# A helical minibinder on a putative 3-methyladenine DNA glycosylase

Let's begin with the surface the binder covered. On our target, a putative 3-methyladenine DNA glycosylase, it ran from a hydrophobic patch of strand and loop residues, past an arginine-bearing stretch near the N-terminus, to loops carrying acidic side chains.

Here is the target: MEKTEDFYWRSPLRVAPELIGAVVSHAGVSLEIVETEAYLGADDAASHARSGPTPRCLSMFGPVGRAYIYRSYGIHLCFNVVCHAPEAGGAVLVRAGRVTSGRDLAAQRRGGSKGLADGPGKLAQCLALTPQLDGSCLQSGPIFLERPTPLDSDLIEVGRRIGISQNEAAPFRFWLSGSPYVSRTSS

And here is the starting binder, 68 residues long: MSPALRRYQALRDEVTAEIQAHDDDFNAAYALVGSKGALRRLVEDAGRRLDALYERQDRIDRIIRRLQ

Co-folded model of the target and the binder:
């Protein structure tokens, strides 16, 4: 039987689509992941880790199956799941989810009930994530990630990542086909 | 440097070159993809190849450490 750690000891290109349907829980809210992006280590120009480990991205090179949380543009938090082959570095950005439990609390945190977690900053707000949770083990908490039963790969769409200026053509974004909870692109 | 260490250093350089070339090779294949099914297979295969390359790198690095 494969251990939970072995699931995360793989490239983000393999883990990201397989996290679709996983449930993330923190601070009274649970949500089902509907959209992810893969960020590779030194071999991905769009990755924080492209130049190797720095204080900002050190978690991406650390133990797998842990949260990597950072503040984007000084405005919102991004929640990532660390996963990589040995020494490779990498993470999966959790971009969007469907709130499955604690919807009223999530709406309070968001200041409304529409589009609760259809973007990475919104998702982090629903879950009440803080920078101090960076490095937390996703199996022991306080952030819990429950992996799904694998979905049929035909249900997983693949396309370009959003909001990056390097390696922008790479098809490293994955989402649940037909889901209304997937993030919206802005122009 | 011993002959064994020199040989394994050369193999290590080959793996580094394969990892560095992977992005360009992937982009070239991606430019030719004509269906959603082919795109899914390409991305899945890329992930498996990267895992194999890094596992090979790790094995070579362990051998080099023993020879030093």
């Amino acid at each position: 039987m494969e251990k939970t750690e072995d699931f995360y000891w793989r490239s983000p290109l393999r883990v990201a689509p397989e996290l679709i349907g996983a449930v993330v829980s923190h601070a009274g809210v649970s949500l089902e992941i509907v959209e992810t992006e893969a960020y590779l280590g030194a071999d991905d120009a769009a990755s924080h880790a492209r130049s190797g480990p720095t204080p900002r991205c050190l978690s991406m090179f650390g133990p797998v199956g842990r949260a990597y949380i950072y503040r984007s543009y000084g405005i919102h938090l991004c929640f990532n799941v660390v996963c990589h082959a040995p020494e490779a570095g990498g993470a999966v950005l959790v971009r969007a989810g469907r709130v499955t439990s604690g919807r009223d609390l999530a709406a309070q945190r968001r200041g409304g009930s529409k589009g609760l977690a259809d973007g990475p900053g919104k998702l982090a707000q629903c879950l009440a994530l803080t920078p101090q949770l960076d490095g937390s083990c996703l199996q022991s908490g306080p952030i819990f990630l429950e992996r799904p039963t694998p979905l049929d790969s035909d249900l997983i769409e693949v396309g370009r990542r959003i909001g990056i200026s390097q390696n922008e053509a790479a098809p490293f974004r994955f989402w649940l086909s037909g889901s209304p909870y997937v993030s919206r692109t802005s122009s | 440097m011993s002959p064994a260490l020199r040989r394994y250093q050369a193999l290590r350089d080959e793996v580094t070159a394969e990892i560095q070339a992977h992005d360009d090779d992937f982009n070239a294949a991606y430019a030719l993809v004509g269906s959603k099914g082919a795109l899914r297979r390409l991305v899945e295969d890329a992930g498996r190849r990267l895992d194999a390359l890094y596992e090979r790198q790790d094995r070579i690095d362990r051998i080099i450490r023993r020879l030093q």

The binder's second helix made most of the contacts, with help from the first. Each variant was built on the best design so far, which I'll call the reference. Every structure and outcome here was predicted by computation, and none was measured in an assay.

## The acidic loops and the arginine stretch

The first mutation was D58Y, on the second helix, where the aspartate lay against target P86 and near the like charge of target E87. Predicted affinity rose, and this became the reference. The tyrosine rested on both residues, so it probably added contact while removing a repulsion.

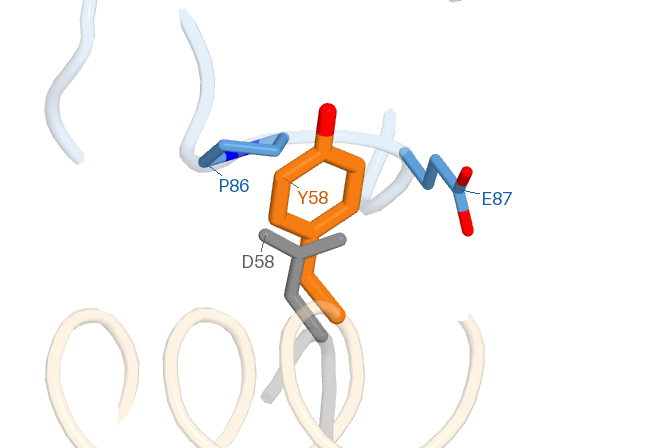
D58Y beside target P86 and E87, with the old side chain gray, the new one orange and target residues blue. The close-ups each come from a single predicted structure, whose polar contacts are dashed; the discussion ignores those that don't recur across predictions.

Next came Y54N/Y58R. Binder Y54 hydrogen-bonded to target D43 and touched target A85 and A88, one turn from the newly placed Y58. This variant was far less likely to bind, by the model, and could not be placed reliably. Losing both rings may have left this end of the helix unsupported.

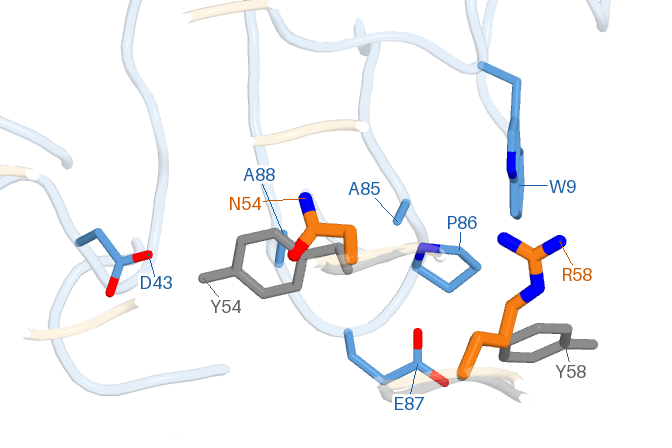
Y54N/Y58R among target D43, A85, P86, E87 and A88.

F26Y/D51T involved both helices. On the first, F26 contacted target P171 and F172. On the second, D51 lay against target R10 and S11, hydrogen-bonded to the S11 backbone and formed a salt bridge with target R14. The calculation strongly disfavored the pair and gave no dependable complex. Threonine cannot make that salt bridge, though the added hydroxyl at 26 may also have mattered.

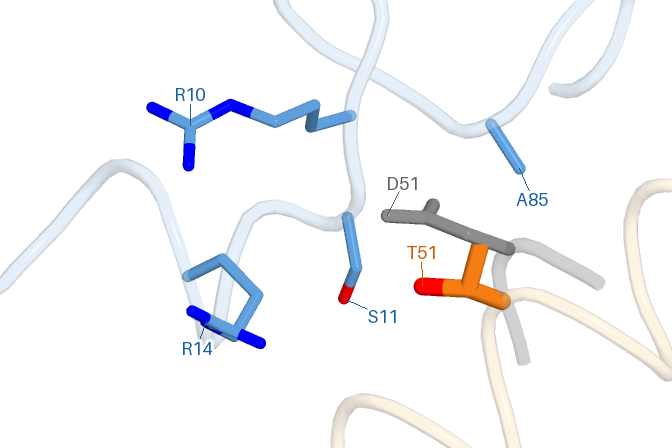
D51T with target R10, S11, R14 and A85.

In A31P/R48Y, the first-helix alanine had no lasting contact with the target, while the second-helix arginine pressed against target R14, positive beside positive. The result was a better predicted binder, and both mutations were carried forward. Y48 touched R14 and hydrogen-bonded to it, plausibly turning repulsion into attraction. P31 made no steady contact itself, but binder Y30 gained packing and a backbone hydrogen bond with target A170, and binder V43 reached target P171. Either mutation could have contributed.

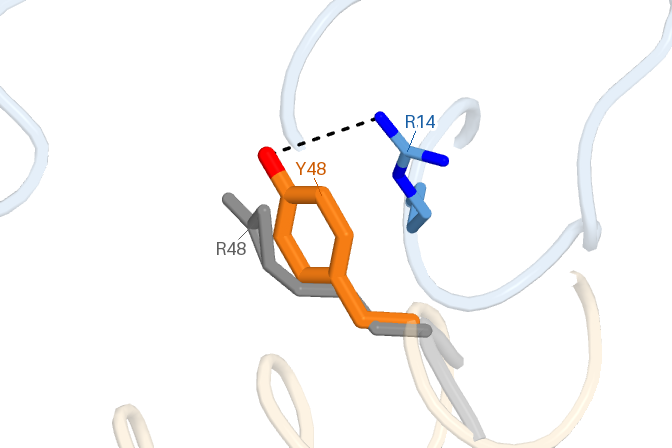
R48Y next to target R14.

Now consider D23R/G47V. D23, on the first helix, sat near the like charge of target D43, and G47, on the second, grazed target S11, L13 and R14. Predicted affinity fell sharply, leaving no trustworthy binding arrangement. The charge reversal looked chemically sensible, so I suspect valine was too bulky where the helix passed close to the target, but the two were not separated.

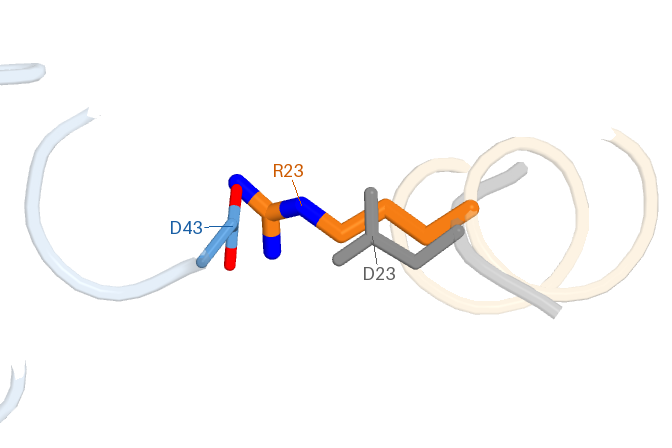
D23R near target D43, with the variant laid onto the earlier design's pose.

## The hydrophobic patch and the helix faces around it

R40H/Y54I altered two distant points on the second helix. R40 touched target S153 and V158, hydrogen-bonded to the S153 backbone and paired with target D154, while Y54 held its bond to target D43. The variant ranked far worse, and its position on the target was uncertain. Histidine is shorter than arginine and mostly neutral, and isoleucine has no hydroxyl, so polar contacts were probably lost at both sites.

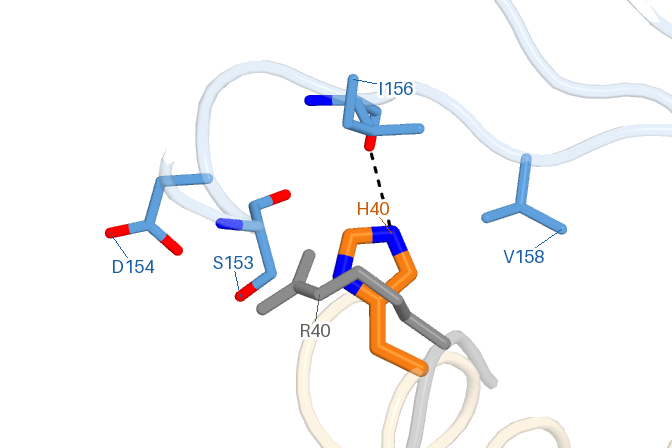
R40H with target S153, D154, I156 and V158.

R40L/E55M replaced that same arginine, along with a second-helix glutamate that only brushed target P86. The calculation favored it, making it the new reference. L40 gave up the polar bonds and nestled against target S153, I156, V158 and F174, while M55 made fuller contact with P86. Both nonpolar side chains seemed to suit their surroundings, although I can't divide the credit.

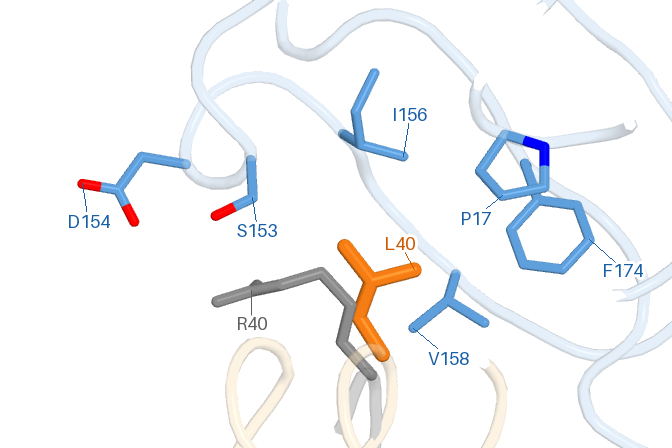
R40L among target S153, D154, I156, V158 and F174.

I19K changed a first-helix isoleucine that just reached target D43. Predicted affinity hardly moved, and the reference stayed. The lysine's contact was equally marginal, suggesting that an opposite charge offered little at this edge of the interface.

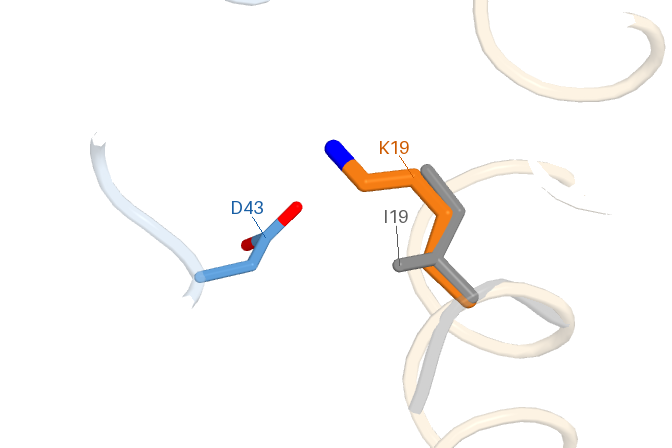
I19K near target D43.

With L40Q/D51Y, the residues replaced were the leucine on the hydrophobic patch and the aspartate bonded to target S11 and R14. This was a much poorer predicted binder, with no convincing docked structure. Glutamine put a polar group on a largely nonpolar surface, and tyrosine exchanged a compact charge for a bulky ring. Either might have been enough.

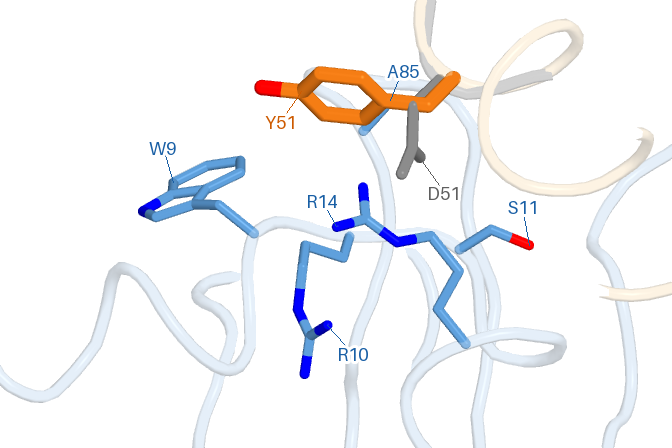
D51Y by target R10, S11 and R14, with the variant superimposed on the earlier design's pose.

K36G/L39P lay near the start of the second helix. K36 formed a salt bridge with target E157, and L39 touched target V158 and P171. By the model, binding became far less likely, and no reliable placement emerged. Besides removing those side chains, glycine and proline both tend to destabilize a helix, so the fold itself may have suffered.

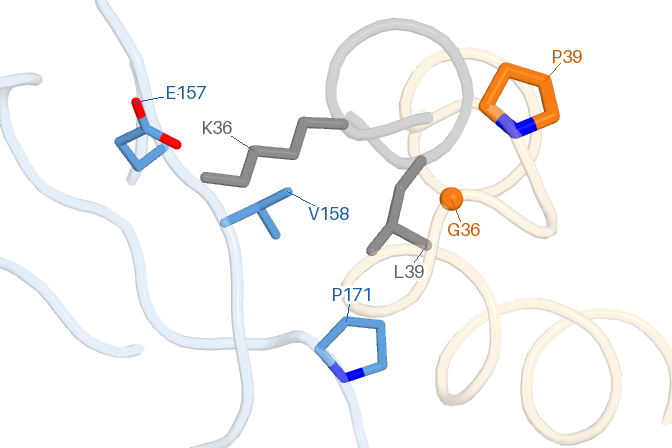
K36G/L39P by target E157, V158 and P171, with the variant overlaid on the earlier design's pose.

## Aromatic and nonpolar contacts along both helices

Y54W/Y58F exchanged rings for other rings. Y54 was bonded to target D43 and touched target A88, and Y58 lay over target P86 and E87. The variant ranked worse. Yet W54 kept the hydrogen bond and touched both target A85 and A88, while F58 retained the tyrosine's partners. The contacts did not explain the decline.

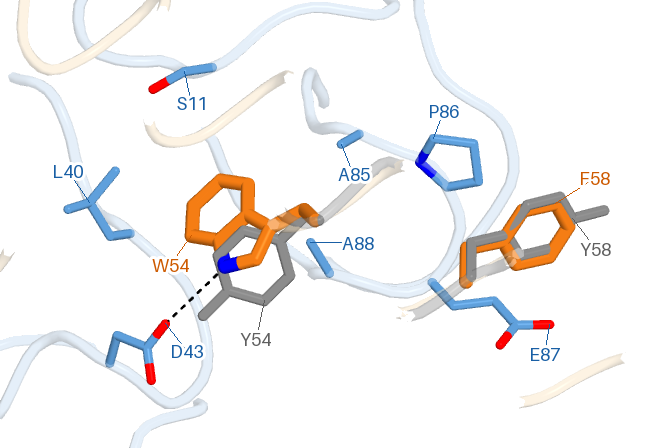
Y54W/Y58F with target D43, A85, P86, E87 and A88.

I19V/L40A shortened two side chains, one skimming target D43 and the other seated on the hydrophobic patch. There was a large fall in predicted affinity. V19 still skimmed D43, but A40 kept only a faint contact with target V158, and binder V43 lost its contact with target L13. The likelier cause was that alanine left the patch unfilled.

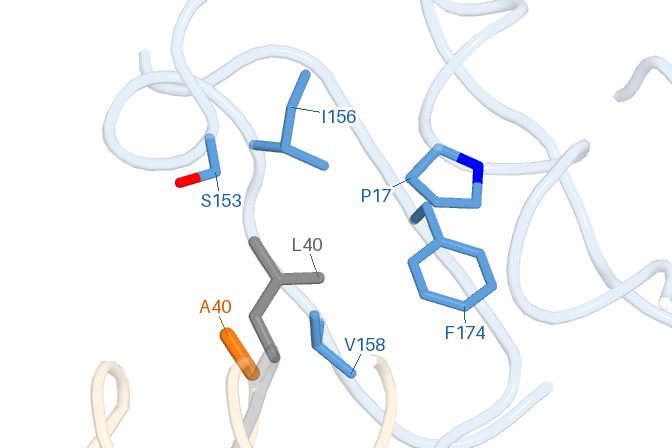
L40A facing target S153, I156, V158 and F174.

Then came Y30M/G47S. Y30, on the first helix, lay along target A169, A170 and P171 and bonded to the A170 backbone, while G47 sat just off target S11, L13 and R14. The pair was heavily disfavored by the calculation, which could not settle on a complex. Methionine lacks both the ring and the hydroxyl. Crowding at 47 was again possible, though that glycine was never changed alone.

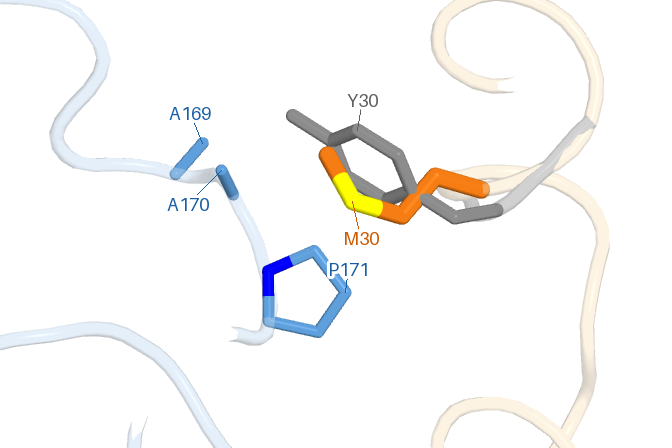
Y30M beside target A169, A170 and P171, with the variant placed on the earlier design's pose.

## Charges around target R14 and the flanking surfaces

D23I/Y48R replaced the aspartate near target D43 and the tyrosine hydrogen-bonded to target R14. It ranked about level with the reference and was not kept. I23 now touched D43, while R48 again set a positive charge against R14. Relieving one repulsion may have offset restoring another, or both effects may have been small.

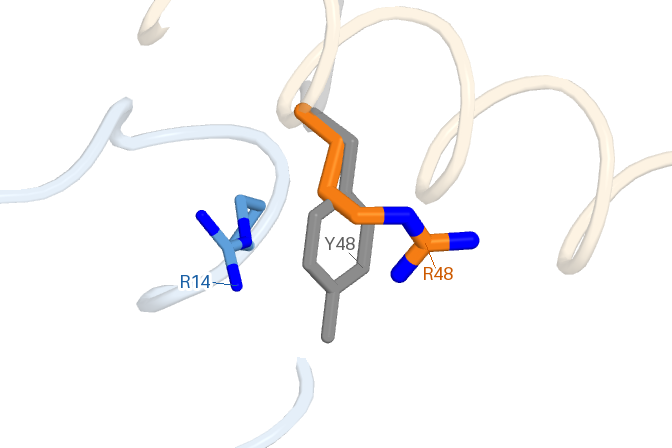
Y48R alongside target R14.

D51E added a single methylene to the aspartate that engaged target R10, S11 and R14. Predicted affinity fell steeply. The glutamate kept both the backbone hydrogen bond and the salt bridge, and even added packing against R14, so the contacts alone gave no explanation. Perhaps the longer side chain could make those bonds only under strain.

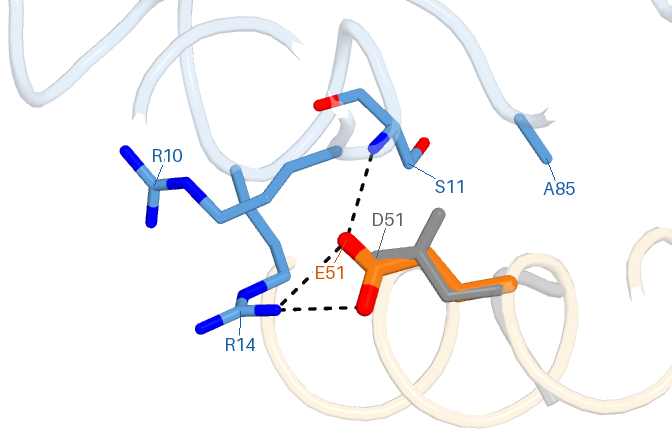
D51E among target R10, S11, R14 and A85.

L40K/Y48R put positive charges in place of the leucine on the hydrophobic patch and the tyrosine against target R14. It was a poorer predicted binder. K40 hydrogen-bonded to the backbones of target S153 and I156 but lost the leucine's packing. R48 faced a like charge again, and binder K36 no longer packed against target E157. The new hydrogen bonds apparently did not make up for these costs.

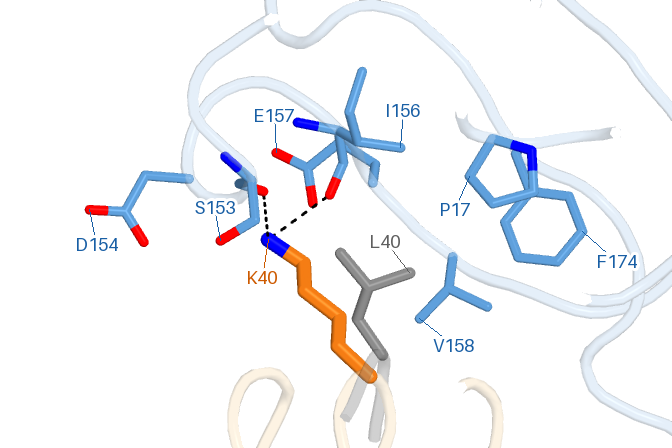
L40K with target S153, I156, E157, V158 and F174.

## The whole interface

The best design was therefore the reference established by R40L/E55M. It carried A31P/R40L/R48Y/E55M/D58Y and ranked far better than the start, with a confidently predicted interface.

Here is its sequence: MSPALRRYQALRDEVTAEIQAHDDDFNAAYPLVGSKGALLRLVEDAGYRLDALYMRQYRIDRIIRRLQ

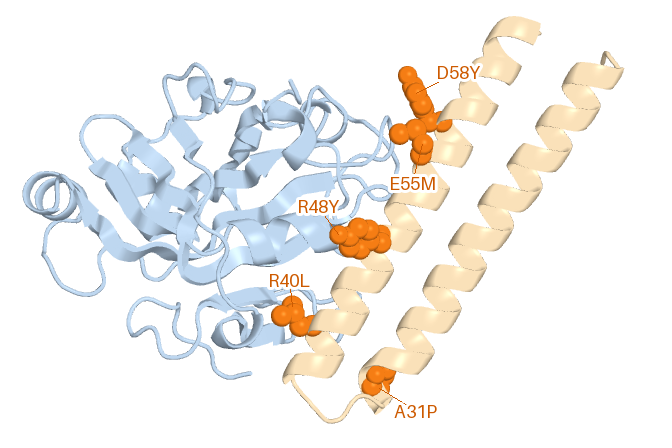
The final complex, with the target pale blue, the binder pale orange and side chains that differ from the start as orange spheres.

So what did this target want from a binder? At the hydrophobic patch, the predictions favored a substantial nonpolar side chain, leucine, at binder position 40. Binder L39 and V43 packed alongside it, F26 and Y30 covered the loop around target P171, and binder K36 paired with target E157.

At the arginine stretch, they favored aspartate at binder position 51, where even glutamate was costly. Tyrosine at 48 suited target R14, though its benefit was never isolated. Along the acidic loops, the favored design had tyrosine at 54 bonding to target D43, methionine at 55 against target P86, and tyrosine at 58, the one retained mutation that improved the prediction by itself.

The predictions argued against small or polar residues at 40, any of the tested replacements at 51, and an aspartate at 58 beside target E87. With less certainty, because the mutations came in pairs, they also favored keeping the tyrosines at 30 and 54, leaving glycine at 47, and avoiding helix-breaking residues at 36 and 39.